# Interface edits in an antibody Fv designed against a RelE/ParE family toxin

Target, a type II toxin-antitoxin system RelE/ParE family toxin from Capnocytophaga: MHKQIIWAPKAELEYLSTLDFWIEHNKSSTYSQKIITEVEAAEKRIIQFPFSNPVVYQTSQKEIRRVIILYNFSLFYEIFPDRIEIVFFFDNRDNPEKLIF

Starting Fv: VH: EVQLQESGPSLVKPSQTLSLTCSVTGDSTKSLYWSWIRKFPGNKLEYMGYINALGGTKYHPSLKSRISITRDTSKNQYYLQLNSVTTEDTATYYCASLPKPVWGAGTTVTVSS VL: DIVLTQSPATLSVTPGDSVSLSCRASQSALGGIHWYQQKSHESPRLLIKYANTLHSGIPSRFSGSGSGTDFTLSINSVETEDFGMYFCQQRSLSLTTFGGGTKLEIK

The site is a helical surface where target Y15, L16, L19, I23 and I36 offer hydrophobic contacts alongside acidic E12, D20, E24 and E40. Binder residues carry HC (heavy chain) or LC (light chain) and are numbered sequentially along each chain; unprefixed residues belong to the target. Each variant is compared with the working design, the best so far. All structures and outcomes are computational predictions, untested by experiment.

## CDR-H2 and neighbouring loops

The first variant combines HC A53S, at an alanine resting against Q33, with LC G31E, at a glycine grazing K10. The pair likely leaves complex formation unaffected and is not kept. The serine only brushes Q33 and I36, and the glutamate K10, so neither seems to gain a firm partner.

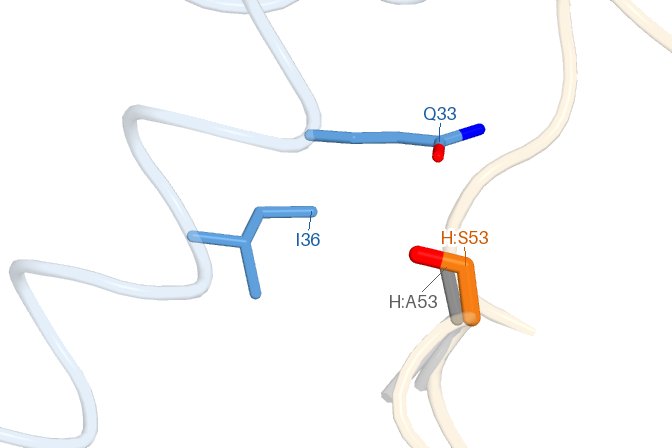
HC A53S is shown beside Q33 and I36, with the old side chain gray, the new one orange and target residues blue. Dashes in these pictures mark polar contacts in a single prediction; only those that persist from model to model count as bonds in the text.

HC L54F enlarges a leucine lying against I36 and T37. In this model, the edit appears to leave the binder worse at binding the target, and it is dropped. The ring keeps both partners, but HC Y33 loses L16 and LC L93 loses E12, suggesting that in this setting the added bulk disturbs how the Fv sits.

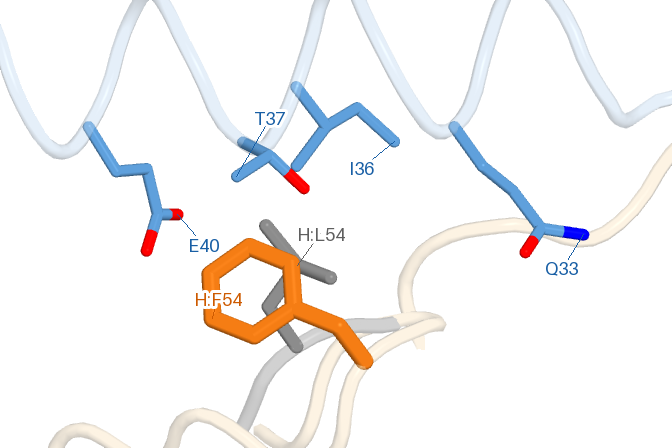
HC L54F is shown with I36, T37 and E40.

HC S31N, HC A53S, HC L54F and HC K100Y enter together. The original serine has no steady contact, the alanine meets Q33, the leucine meets I36 and T37, and the lysine skims D20 and E24. According to the structural model, the set increases binding, and it becomes the working design.

HC N31 hydrogen-bonds to S29 and HC S53 to Q33, while HC F54 lies against E40 and HC Y100 against I23. The pose shifts, adding hydrogen bonds from HC D27 to S29 and the HC L32 backbone to Q33, but breaking the salt bridge between HC K30 and E24. The new polar network may explain the gain, though no single edit can be credited.

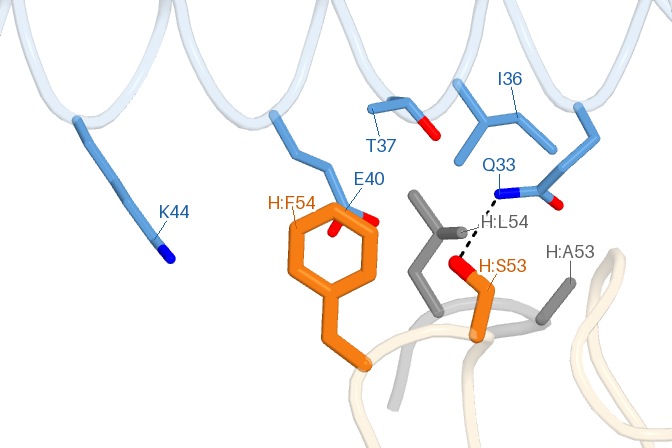
HC L54F and HC A53S are shown with Q33, I36, T37 and E40.

HC S53H and HC F54E replace the serine bonded to Q33 and the ring against E40. The predicted result is a setback, and both are discarded. The histidine meets E40 in place of the Q33 bond. The glutamate forms a salt bridge with K44 but sits close to E40, so repulsion and the lost bond plausibly outweigh that pairing.

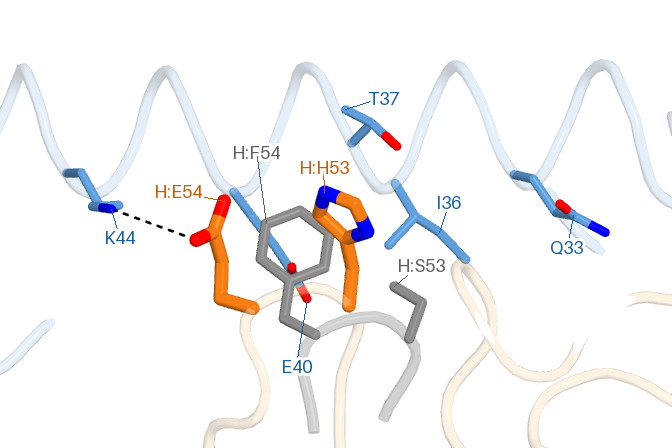
HC S53H and HC F54E are shown with Q33, E40 and K44.

## The light-chain loops and their heavy-chain neighbours

HC F54H accompanies LC L30E, LC G32D and LC R91K. Beforehand, the phenylalanine contacts E40, the leucine covers P9, K10 and L13, the glycine grazes L13, and the arginine forms a salt bridge with D20. Introducing all four brings a steep decline in predicted binding, and none is kept. The model cannot place this variant reliably, so its contacts are unknown; added negative charge facing an acidic site is one possible cause.

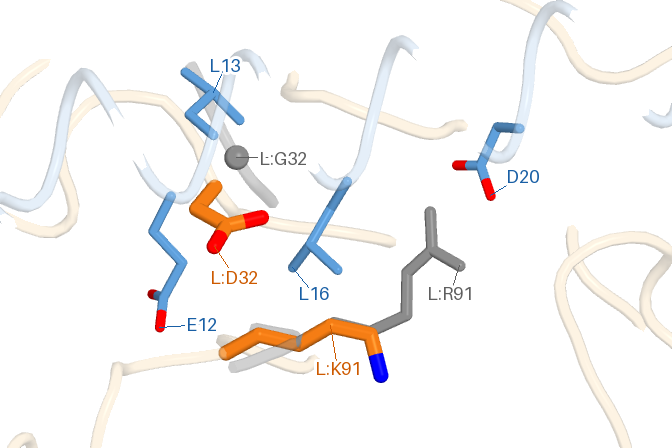
LC R91K and LC G32D are laid onto the earlier design's pose, with E12, L13 and D20.

HC P99L changes a CDR-H3 proline touching L19 and I23, and LC G31E a glycine now skimming L13. The pair likely favors complex formation and is carried forward. Both positions keep their partners. LC R91 gains L16, while LC K49 loses its salt bridge with E24 and LC L93 its packing against W7 and E12. Leucine may fit the hydrophobic patch better, but the contacts do not clearly explain the gain or separate the edits.

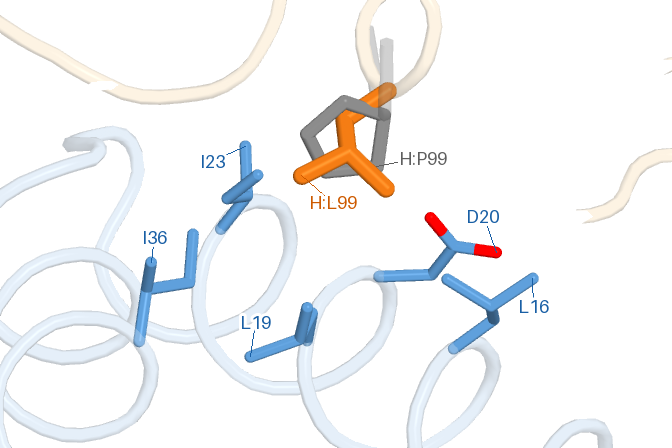
HC P99L is shown with L16, L19 and I23.

The next variant carries HC D27L, HC Y100H, LC S92G and LC S94T. The aspartate hydrogen-bonds to S29, the tyrosine leans on I23, LC S92 hydrogen-bonds to E12, and LC S94 brushes E12. In this model, the binder appears far worse at binding, and the set is rejected. No dependable pose emerges. Removing two hydrogen-bonding side chains could be responsible, but the individual effects are unresolved.

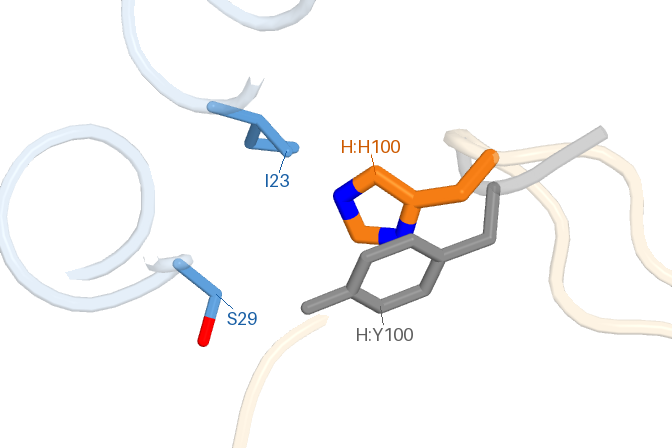
HC Y100H is laid onto the earlier design's pose, with I23 and S29.

LC L30M alters the CDR-L1 leucine covering P9, K10 and L13. According to the structural model, binding is unaffected, and leucine stays. Methionine reaches the same three residues, as expected of a similarly sized hydrophobic side chain.

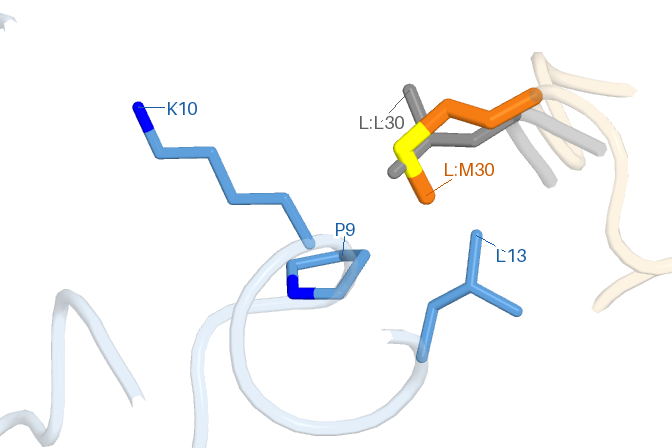
LC L30M is shown with P9, K10 and L13.

## CDR-H1 and CDR-H2, from S29 to E40

HC N31H, HC L32G, HC N52S and HC F54S span two loops. HC N31 bonds to S29 and contacts Q33; HC L32 touches I23 and S29, with a backbone bond to Q33; HC N52 grazes E40; and HC F54 now meets T37 and E40. The predicted result is a neutral change, which is not adopted.

The histidine keeps Q33, the glycine skims I36, and E40 gains hydrogen bonds with HC S52 and the backbones of HC S53 and HC S54. These may offset the bonds lost at S29 and Q33.

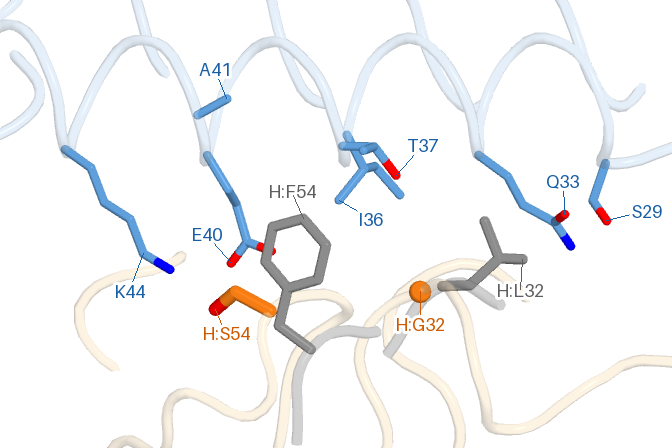
HC F54S and HC L32G are shown with S29, Q33, I36 and E40.

HC N31H and HC L32G are then made alone, replacing the same contacts with I23, S29 and Q33. Introducing them gives no appreciable shift in predicted binding, so the working design stands. The histidine meets Q33 and hydrogen-bonds to T37, while the glycine hardly reaches I36. New bonds from HC D27 to Q33 and HC Y33 to Y15, also present in the preceding variant, suggest that neighbours compensate even without the CDR-H2 edits.

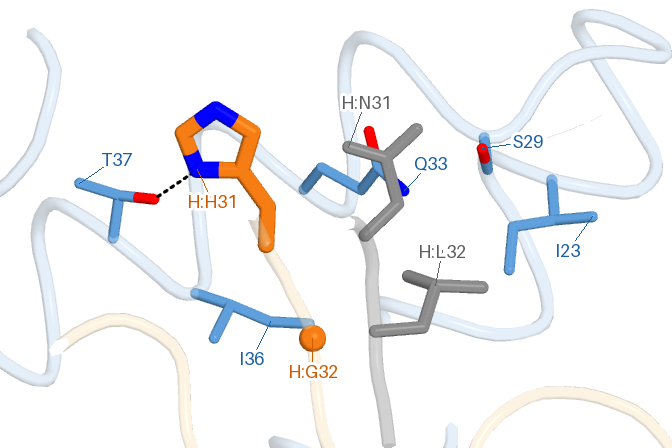
HC L32G and HC N31H are shown with S29, Q33, I36 and T37.

HC L32I exchanges the leucine against I23 and S29 for its isomer. This likely leaves complex formation unaffected and is not retained. Isoleucine keeps S29 and the backbone bond to Q33 while trading I23 for I36, apparently an even exchange.

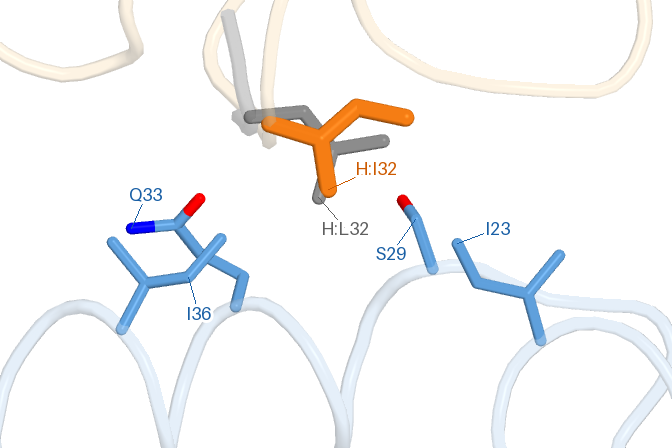
HC L32I is shown with I23, S29, Q33 and I36.

## The loops around I23

HC Y100H, now alone, replaces the CDR-H3 tyrosine leaning on I23. In this model, it appears to leave the binder better at binding, and it joins the working design. Histidine retains I23, contacts and hydrogen-bonds to E24, and bonds to D20 through its backbone. HC L32 also gains packing against S32 and Q33, and HC F54 against I36. The smaller polar ring seems suited to this border between hydrophobic and acidic residues. The earlier decline involving this edit therefore probably arises from its companions or the combination.

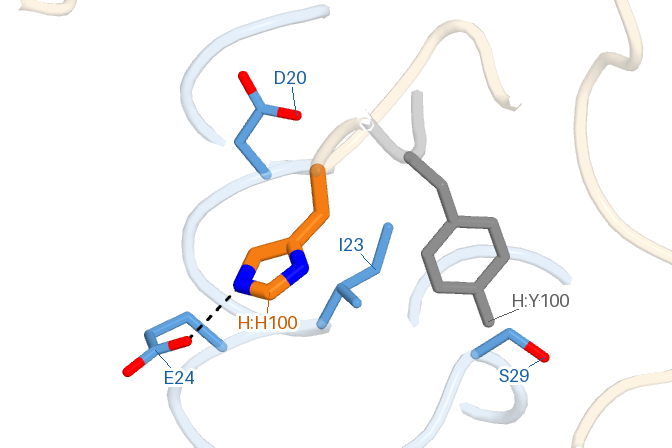
HC Y100H is shown with D20, I23 and E24.

HC L99N replaces the leucine against L19 and I23, and LC G32K the glycine grazing L13. According to the structural model, the pair decreases binding, and it is dropped. The lysine meets L13 and forms a salt bridge with E12, but the asparagine keeps only I23, and HC H100 loses its backbone bond to D20. Poorer hydrophobic cover of L19 may cost more than the bridge returns, although neither edit is tested alone.

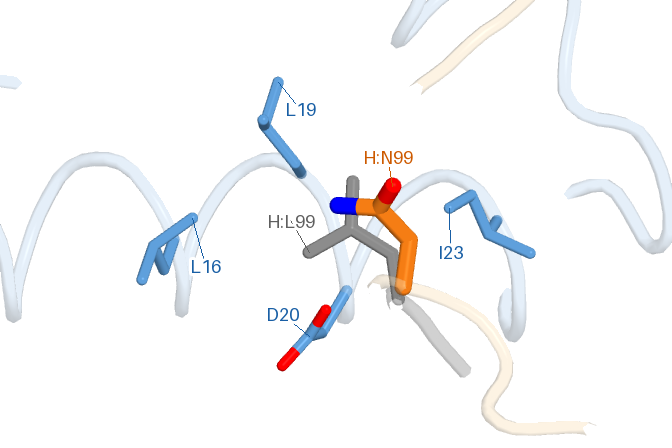
HC L99N is shown with L19, D20 and I23.

HC L32F enlarges the leucine contacting I23, S29, S32 and Q33, while LC E31D shortens the glutamate skimming L13. The predicted result is a large setback, and neither is kept. The ring adds I36 and the aspartate still skims L13, but HC N31 loses its bond to S29, HC H100 its bond to E24, and HC F54 its contact with I36. The ring may crowd its neighbours, though a contribution from the aspartate cannot be excluded.

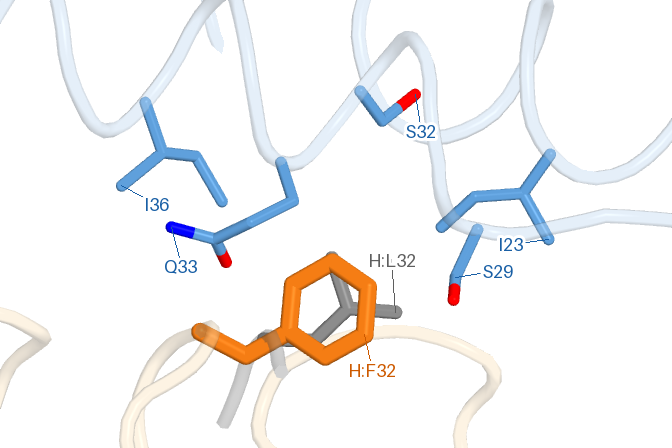
HC L32F is shown with I23, S29, S32, Q33 and I36.

## The light chain, from P9 to L16

LC L30E puts a charge in place of the leucine covering P9, K10 and L13. Introducing it gives no real shift in predicted binding, and leucine remains. Glutamate loses P9 but keeps K10 and L13, perhaps through its aliphatic stem, without forming a salt bridge.

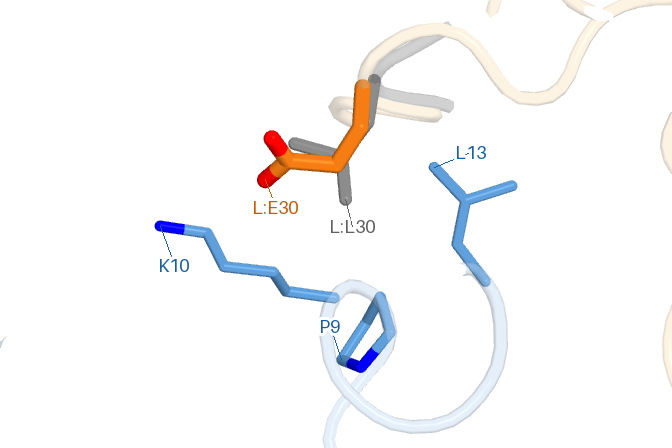
LC L30E is shown with P9, K10 and L13.

LC L93F changes a CDR-L3 leucine that touches L16 and bonds to E12 through its backbone. The edit likely leaves complex formation unaffected and is not adopted. Phenylalanine preserves both interactions and adds packing against E12 and Y15; the contacts do not explain why this brings no benefit.

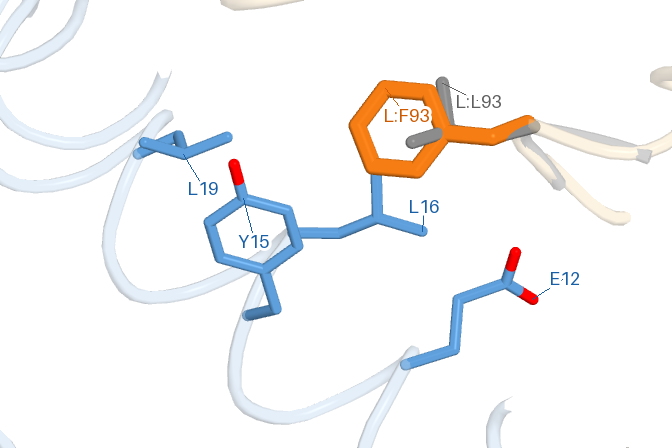
LC L93F is shown with E12, Y15 and L16.

LC L30Q and LC S94G replace the leucine over P9, K10 and L13 and the serine brushing E12. In this model, the binder appears no better or worse at binding, and the working design stands. Glutamine contacts K10 and hydrogen-bonds to its backbone, possibly balancing the lost packing, while glycine remains marginal at E12.

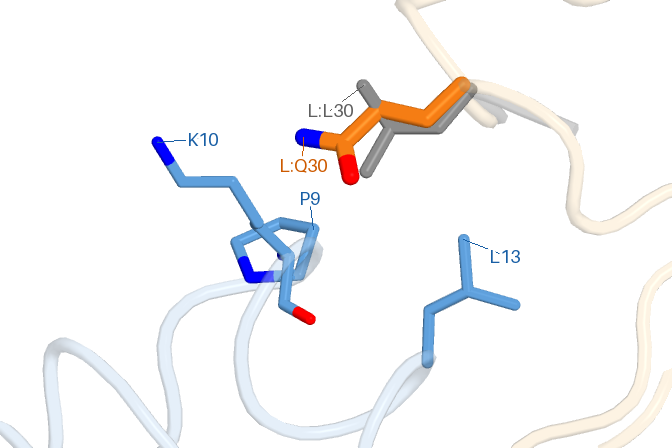
LC L30Q is shown with P9, K10 and L13.

## The whole interface

The best design carries HC S31N, HC A53S, HC L54F, HC P99L, HC K100H and LC G31E. It is predicted to bind far better than the starting Fv, with a confidently modelled interface.

Final Fv: VH: EVQLQESGPSLVKPSQTLSLTCSVTGDSTKNLYWSWIRKFPGNKLEYMGYINSFGGTKYHPSLKSRISITRDTSKNQYYLQLNSVTTEDTATYYCASLLHPVWGAGTTVTVSS VL: DIVLTQSPATLSVTPGDSVSLSCRASQSALEGIHWYQQKSHESPRLLIKYANTLHSGIPSRFSGSGSGTDFTLSINSVETEDFGMYFCQQRSLSLTTFGGGTKLEIK

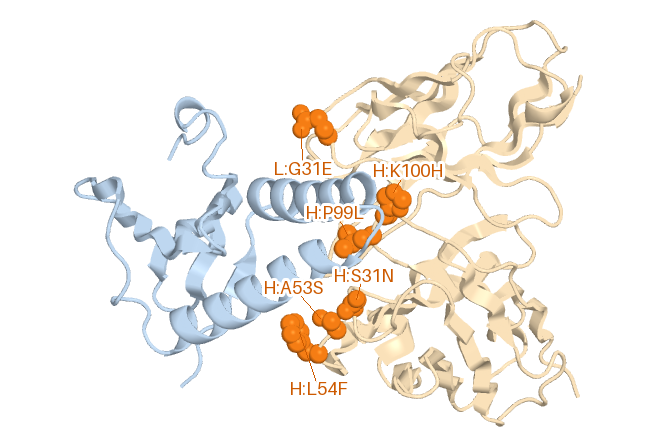
The final complex is shown with the target pale blue, the binder pale orange and side chains differing from the start as orange spheres.

The predictions favor a hydrophobic side chain at HC 99 over L19 and I23, and histidine at HC 100 beside D20 and E24, the only gain traced to a single edit. They also favor compact hydrogen-bonding partners for S29 and Q33, supplied by HC D27, HC N31 and HC S53, although another network performs comparably. HC F54 covers I36, T37 and E40, but enters successfully only alongside other edits. On the light chain, the favored design keeps LC R91 and LC Y50 paired with D20, and LC S92 and the LC L93 backbone bonded to E12, whereas LC 30 tolerates hydrophobic, polar and acidic residues.

On the evidence of combined edits, the predictions disfavor an acid at HC 54 next to E40, a small polar residue at HC 99, an aromatic ring at HC 32, and changes that disturb the binder's polar links to E12 and D20.